The target is a HicA family toxin of a type II toxin-antitoxin system from a Chloroflexota bacterium. Its site combines helical segments, strands and the loops beside them, and the binder was an antibody Fv.

Target sequence: MDQPIRYRALLELVPHYGVFEDPRRGKGSERLWIRQLPDGSKRSIPVTCHHTGDVVGVGLVKAIRRRLLLTEKDGVPDEEFYARK

Starting Fv: VH: EVQLQESGPSLVKPSQTLSLTCSVTGDPRSRGYWSWIRKFPGNKLEYMGYINRRGSTKYHPSLKSRISITRDTSKNQHYLQLSSVTTEDTATYYCANGVPEYWGEGTLVTVSA VL: DIVLTQSPATLSVTPGDSVSLSCRASQSVEYYLHWYQQKSHESPRLLIKYAKFSESGIPSRFSGSGSGTDFTLSINSVETEDFGMYFCQQSEGFPLTFGGGTKLEIK

The two are predicted to dock like this:
């Protein structure tokens, strides 16, 4: 079950899955998050920059997880995903 | 926790096909990529290739003509076949899962007349 | 193929020393660089993933740093159980490749 999460917490957990911001592609308040998969292919999603204390809503969390292949169906259980610091 | 165990012959003659089985136990969920890696004498590691959850494979270019990685998801097993082996294929063979995070115990395969 | 060059080939140290192991890539692998330990007669053990993130259960004396082409594995206060081989591995491009290894041995 997806849930809202603070932006700071999201920023701290996604690198554990190989998700990093592309430093060369951000424009204004939007940044491109990229995940390199083990087969060398890449998945990406644009993410609006937030203040670290902002809450990222369920809709955006779902989109990030689906686009970057971090859902339960992709082998990342909800309990594991949200337990990362 | 995922546990992986390789099985198969320890001695193979040149020109034969090396066949190994990887058995997965513990937490056998199909996550990411199942791969085969070998370690040559002298500590050189080679990533041989993988099979992913959709059954797609990718092989090291130097092995592409001789290698086959397959699976039987009902048995939680993955298989390596390497045809036309030579003494240069003597190595410890590992199956692995993830990036890889989990490695089998390894099995030494010697190719000798 | 992306070539990973590890140096030095051998590090001879006394328990309690702190050491750094180098891995250099022939082209940028961004953060897609991983570190493994392999002791005699054992399988490789993942220590650090994505340059700097410790795998669960790895002692805090192990840390990783770097990005792009230059990477370092640091071991703060080496213990007797740490002697063995250390390999870096990249996952930025296929085929996935390993460095030649650094042997950490007792002086």
């Amino acid at each position: 079950m997806d849930q809202p999460i603070r932006y700071r917490a999201l920023l701290e957990l996604v690198p554990h899955y190989g998700v990093f911001e592309d430093p060369r592609r951000g424009k204004g308040s939007e940044r491109l998050w990229i995940r390199q998969l083990p087969d060398g292919s890449k998945r990406s999603i644009p993410v609006t920059c937030h203040h670290t204390g902002d809450v990222v809503g369920v809709g955006l969390v779902k989109a990030i997880r689906r686009r970057l292949l971090l859902t339960e169906k992709d082998g990342v259980p909800d309990e594991e995903f949200y337990a990362r610091k | 926790e995922v546990q992986l165990q390789e099985s198969g012959p320890s001695l193979v003659k040149p020109s034969q096909t090396l066949s190994l089985t990887c058995s997965v136990t513990g937490d056998p969920r199909s996550r990411g990529y199942w791969s085969w890696i070998r370690k040559f004498p002298g500590n050189k590691l080679e990533y041989m290739g993988y099979i992913n959850r959709r059954g797609s494979t990718k092989y090291h270019p130097s092995l592409k003509s001789r290698i086959s990685i397959t699976r039987d998801t009902s048995k939680n097993q993955h298989y390596l076949q390497l045809s036309s082996v030579t003494t240069e294929d003597t190595a410890t063979y590992y199956c692995a899962n993830g990036v890889p995070e989990y490695w089998g115990e390894g099995t030494l395969v010697t190719v000798s007349a | 193929d992306i070539v990973l060059t590890q140096s030095p080939a051998t590090l001879s140290v006394t328990p309690g020393d702190s050491v750094s192991l180098s891995c250099r890539a022939s082209q940028s692998v961004e953060y897609y660089l991983h570190w493994y330990q392999q002791k005699s007669h054992e399988s490789p053990r993942l220590l650090i993933k994505y340059a700097k993130f410790s795998e669960s259960g790895i002692p805090s004396r192990f840390s990783g740093s770097g990005s792009g082409t230059d990477f370092t594995l640091s071991i703060n206060s080496v213990e007797t159980e740490d002697f063995g081989m250390y390999f870096c591995q990249q996952s930025e491009g296929f085929p996935l490749t390993f460095g030649g290894g650094t042997k950490l041995e007792i002086k």

All structures and binding effects described here were computed, and none was measured. Numbering is sequential along each chain. Antibody residues are labelled VH or VL, and unlabelled residues belong to the target. Each mutant was compared with its parent, the best design up to that point.

## VH R53Y + VL K49Q

VH R53 hydrogen-bonded to the K73 backbone, while framework residue VL K49 lay near the like-charged R84. When both mutations were applied, predicted binding weakened, and the starting design remained the parent. The mutant could not be placed reliably on the target, leaving the cause uncertain.

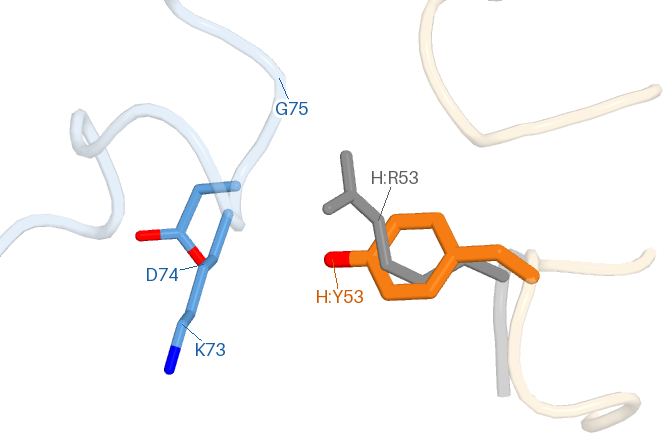
VH R53Y, overlaid on the parent's pose near K73, D74 and G75, with the old side chain gray, the new one orange and target residues blue. Each close-up shows one of several predicted models, with close polar atoms joined by dashes; the description keeps to bonds found in a majority of the models.

## VH Y50M

VH Y50, in CDR-H2, rested against D39. With methionine there, the modelled association improved greatly, and this mutant became the parent. VH M50 packed against both P38 and D39, and VH K58 gained a hydrogen bond to the D39 backbone. A flexible side chain probably fitted this loop better than a rigid ring.

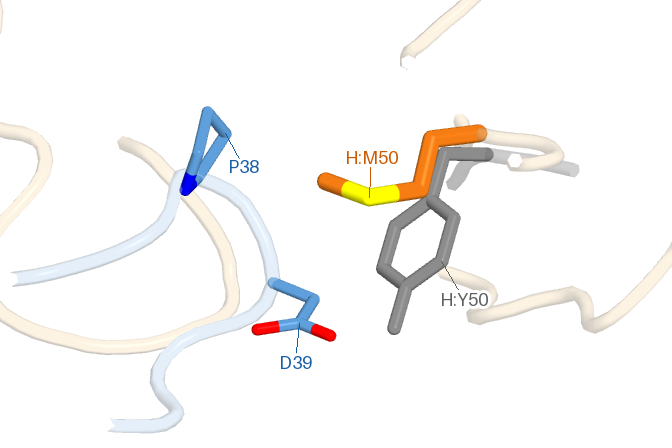
VH Y50M beside P38 and D39.

## VH R29K + VH V99F

VH R29 in CDR-H1 lay against E80, whereas VH V99 in CDR-H3 had no stable contact in this parent. The pair was predicted to favor binding and was carried forward. VH K29 made no lasting contact and VL E30 lost a salt bridge to K42, but VH F99 reached P38 and VL F94 met D39. Fuller coverage of that loop may have helped, although neither mutation was tested alone.

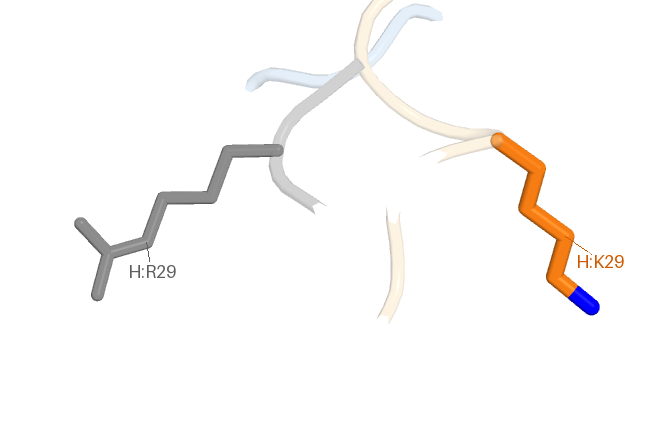
VH R29K, with the parent overlaid on the new pose and no target residue close enough to draw.

## VH S30T + VH F99K

VH S30 grazed D74, G75 and V76, and VH F99 packed against P38. For this pair, computed binding worsened, and the parent was kept. VH T30 only brushed G75, and VH K99 scarcely reached P38. Trading a ring for a charge beside proline may have contributed.

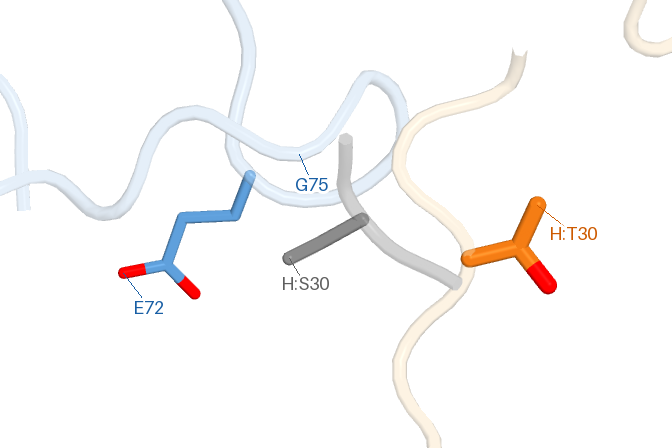
VH S30T near E72 and G75.

## VH R53Y + VL E30N

VH R53 now lay against K73 and D74, hydrogen-bonding to the K73 backbone and forming a salt bridge with D74. VL E30 had no persistent partner. When both were replaced, predicted binding weakened sharply, and the mutant was discarded. VH Y53 merely grazed L69, and VL N30 stayed free. The loss of arginine's charge and hydrogen bonding was the likelier cause.

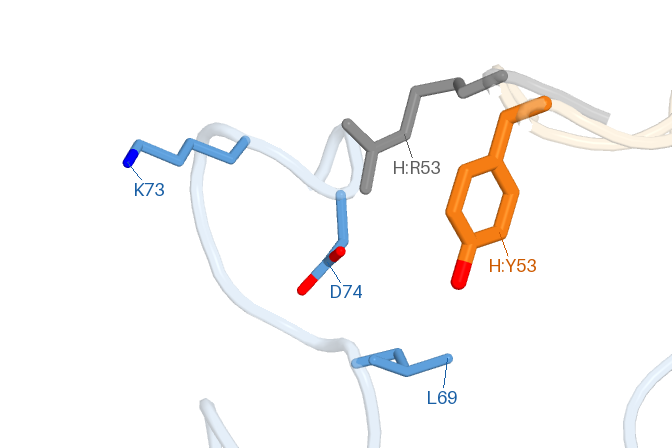
VH R53Y near L69, K73 and D74.

## VH M50Y + VH R53S

VH M50 covered P38 and D39, while VH R53 engaged K73 and D74. With these mutations, the modelled association deteriorated greatly, so the parent stood. The restored VH Y50 hydrogen-bonded to D39 but missed P38, and VH S53 had no stable contact. Both changes probably hurt by shrinking the reach of CDR-H2.

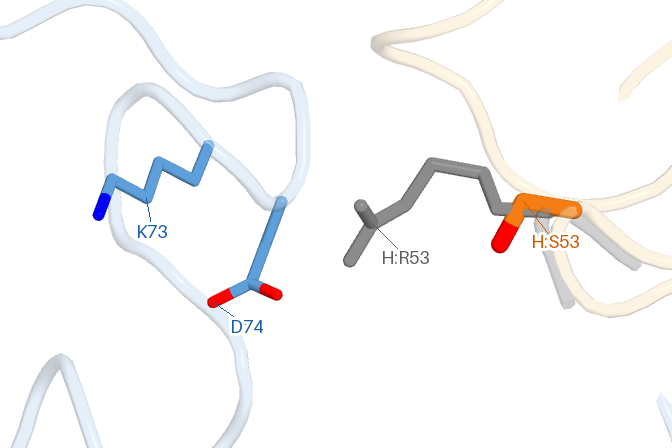
VH R53S near K73 and D74.

## VL Y32F

VL Y32, in CDR-L1, packed against G18, F20 and Q36 and hydrogen-bonded to the backbones of G18 and Q36. Phenylalanine was predicted to be unfavorable for binding and was not retained. The ring still met F20 and Q36, but both hydrogen bonds and the G18 contact vanished, suggesting that the hydroxyl anchored this residue.

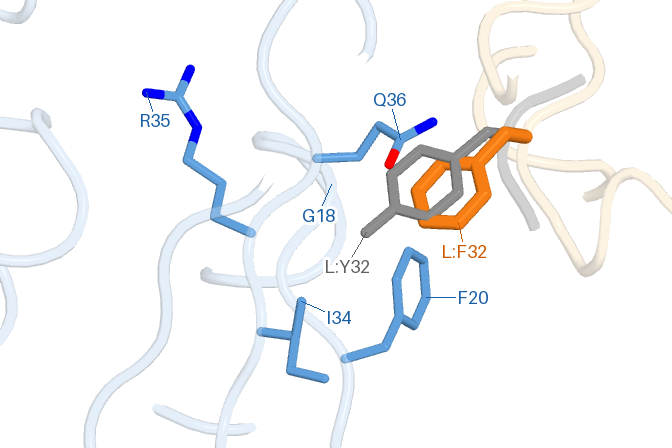
VL Y32F among G18, F20, I34, R35 and Q36.

## VL Y31H + VL S91H

VL Y31 rested on F20, and VL S91 in CDR-L3 only skimmed Q36 and L37. Here computed binding improved, giving a new parent. VL H31 preserved the F20 contact, while VL H91 packed against Q36 and P38 and hydrogen-bonded to the Q36 backbone. The VL E30 salt bridge to K42 returned, although VH F99 left P38. The longer polar reach of VL H91 was a plausible benefit, but its effect was not isolated.

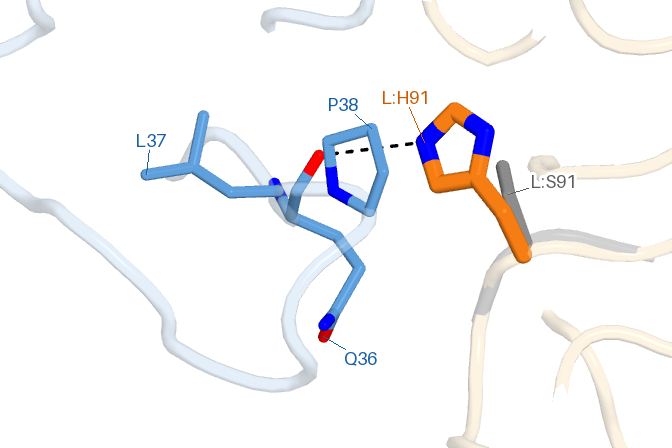
VL S91H beside Q36, L37 and P38.

## VH G32R + VL F53L

VH G32 had no steady partner, and VL F53 in CDR-L2 covered P15, H16 and F20. When both mutations were applied, predicted binding weakened, and neither was kept. VH R32 only brushed L69 and D74, while VL L53 retained P15 and H16 but lost F20. Leucine may have been too small to span this patch.

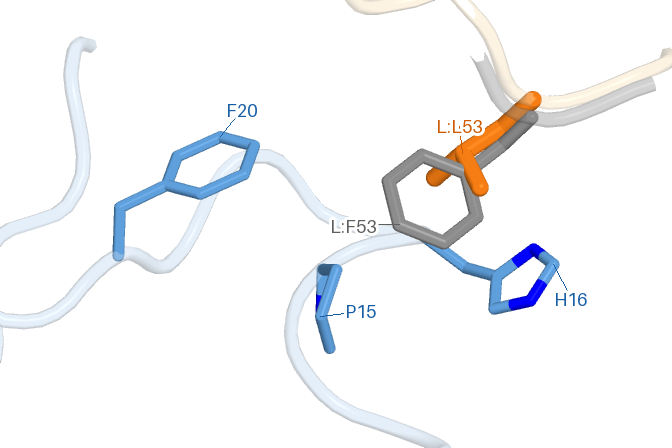
VL F53L near P15, H16 and F20.

## VH G32R + VL E30N

VH G32 lacked stable contacts, and VL E30 formed a salt bridge with K42. With this pair, the modelled association held about level, and the parent stayed. VH R32 packed against L69 and paired with D74, but the K42 bridge disappeared, as did one between VH R31 and E80. Gains and losses may have cancelled.

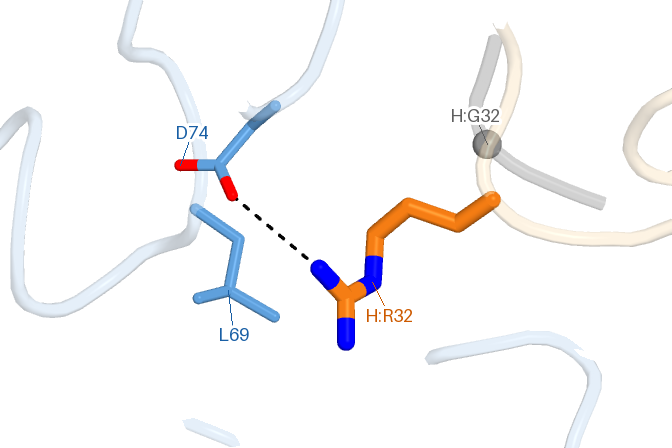
VH G32R beside L69 and D74.

## VL Y50F

VL Y50, in CDR-L2, lay across H16, Y17, G18 and F20. Phenylalanine was predicted to be roughly neutral for binding and was not adopted. It preserved all of these contacts, so the ring apparently did the work here, with little help from the hydroxyl.

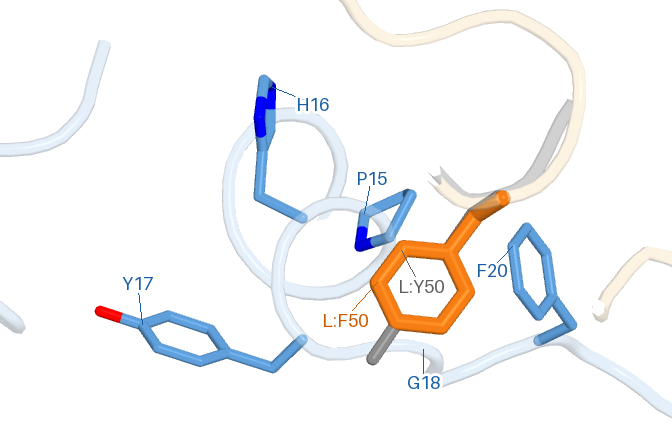
VL Y50F near P15, H16, Y17, G18 and F20.

## VH R31Q

VH R31, in CDR-H1, formed a salt bridge with E80. On substitution with glutamine, computed binding worsened, and arginine was retained. VH Q31 hydrogen-bonded to R35 and made a backbone-to-backbone bond with G75. These apparently failed to offset the lost charge pair and more distant losses, including the bond from VL Y32 to Q36.

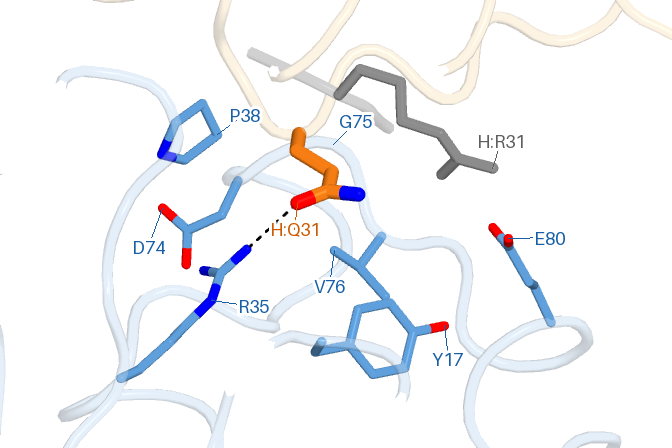
VH R31Q among Y17, R35, P38, D74, G75, V76 and E80.

## VH G32D + VL Y32E

VH G32 had no lasting contact, whereas VL Y32 engaged G18, F20 and Q36. When both became acidic, predicted binding weakened sharply, and the mutant was dropped. VH D32 found no partner, VL E32 kept only its packing against Q36, and the salt bridges from VH R31 and VL E30 disappeared. Glutamate probably could replace neither the tyrosine's ring nor its hydrogen-bond donor.

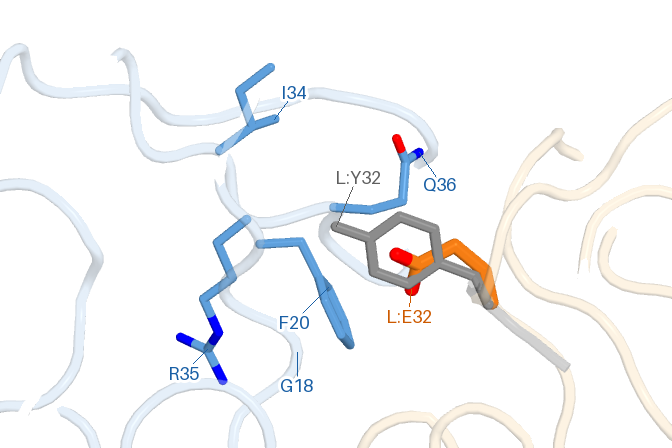
VL Y32E among G18, F20, I34, R35 and Q36.

## VH N52Y

VH N52, in CDR-H2, made only glancing contact with D39. With tyrosine, the modelled association deteriorated greatly, leaving the parent in place. VH Y52 packed against D39 and hydrogen-bonded to it, but VH R53 lost its packing on D74, and VL K49 came near R84. The bulky ring may have shifted the fit, though the contacts did not fully explain so large a loss.

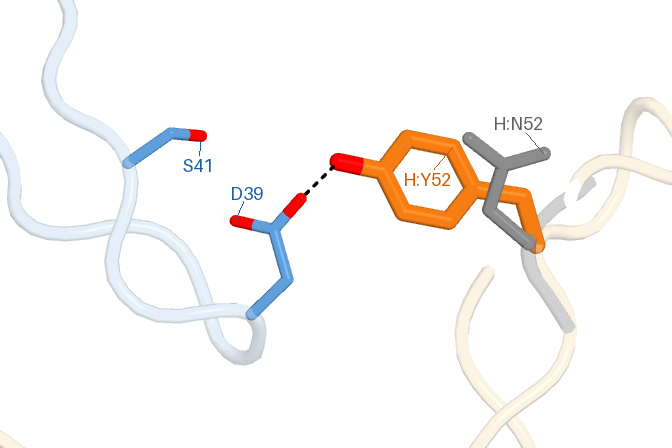
VH N52Y near D39 and S41.

## VH S30M + VL Y32F

VH S30 brushed D74 and G75, and VL Y32 bonded to the G18 and Q36 backbones. The combination was predicted to be unfavorable for binding and was set aside. VH M30 reached P38, but VL F32 lacked both hydrogen bonds, a loss that the added packing apparently did not repay.

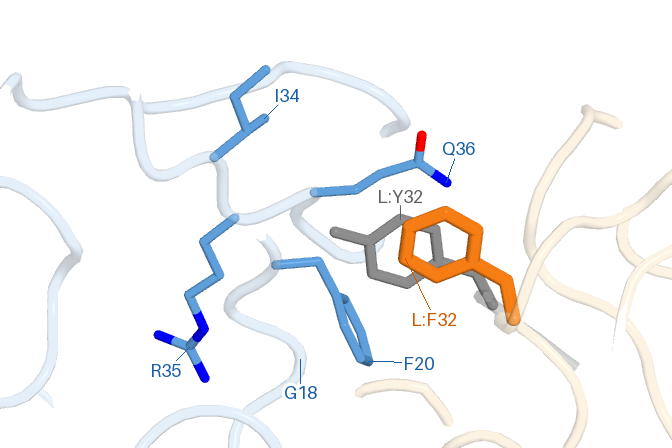
VL Y32F near G18, F20, I34, R35 and Q36.

## VL E92D

VL E92, in CDR-L3, formed a salt bridge with K42 and hydrogen-bonded to Q36 through its own backbone. In this case computed binding held about steady, and the parent was kept. The shorter VL D92 preserved the backbone bond but lost the bridge, which therefore seemed dispensable, perhaps because VL E30 also paired with K42.

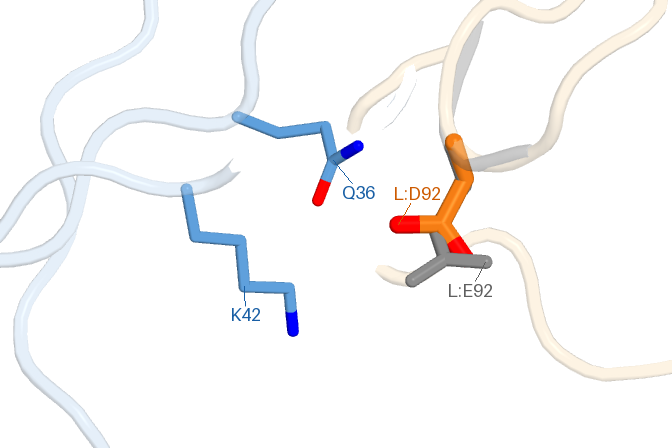
VL E92D near Q36 and K42.

## VL Y32F

In the parent carrying VL H31 and VL H91, VL Y32 still packed against G18, F20 and Q36 and bonded to the G18 and Q36 backbones. When the mutation was applied alone, predicted binding weakened sharply, and tyrosine was retained. VL F32 lost both bonds and the G18 contact, again pointing to the hydroxyl.

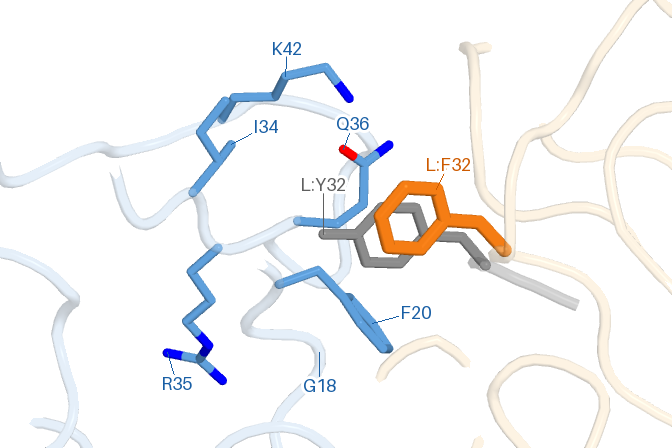
VL Y32F among G18, F20, I34, R35, Q36 and K42.

## The final design and the target's preferences

The best design carried VH R29K + VH Y50M + VH V99F + VL Y31H + VL S91H. It was predicted to bind far better than the starting Fv, with a confidently modelled interface.

Final Fv: VH: EVQLQESGPSLVKPSQTLSLTCSVTGDPKSRGYWSWIRKFPGNKLEYMGMINRRGSTKYHPSLKSRISITRDTSKNQHYLQLSSVTTEDTATYYCANGFPEYWGEGTLVTVSA VL: DIVLTQSPATLSVTPGDSVSLSCRASQSVEHYLHWYQQKSHESPRLLIKYAKFSESGIPSRFSGSGSGTDFTLSINSVETEDFGMYFCQQHEGFPLTFGGGTKLEIK

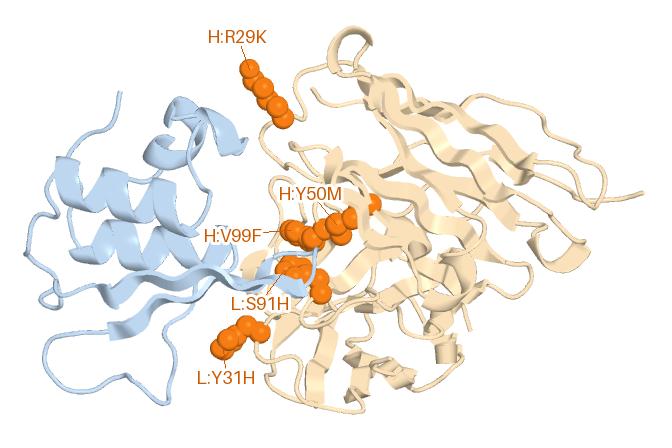
The final complex, with the target pale blue, the binder pale orange and side chains that differ from the start as orange spheres.

The predictions favored rings over the patch from P15 to F20: phenylalanine at VL 53, either tyrosine or phenylalanine at VL 50, and specifically tyrosine at VL 32, whose hydroxyl could reach the target backbone. Histidine at VL 91, introduced alongside VL H31, supplied a further bond to the Q36 backbone. At P38 and D39, flexible methionine at VH 50 was preferred, flanked by VH Y33 and VH K58.

Arginines at VH 31 and VH 53 suited E80 and the K73–D74 segment, although VH R53 was never mutated alone. The salt bridges to K42 appeared more negotiable. The predictions argued against removing those arginines, losing the VL Y32 hydroxyl, or placing tyrosine at VH 50 or VH 52, even where it offered a hydrogen bond to D39.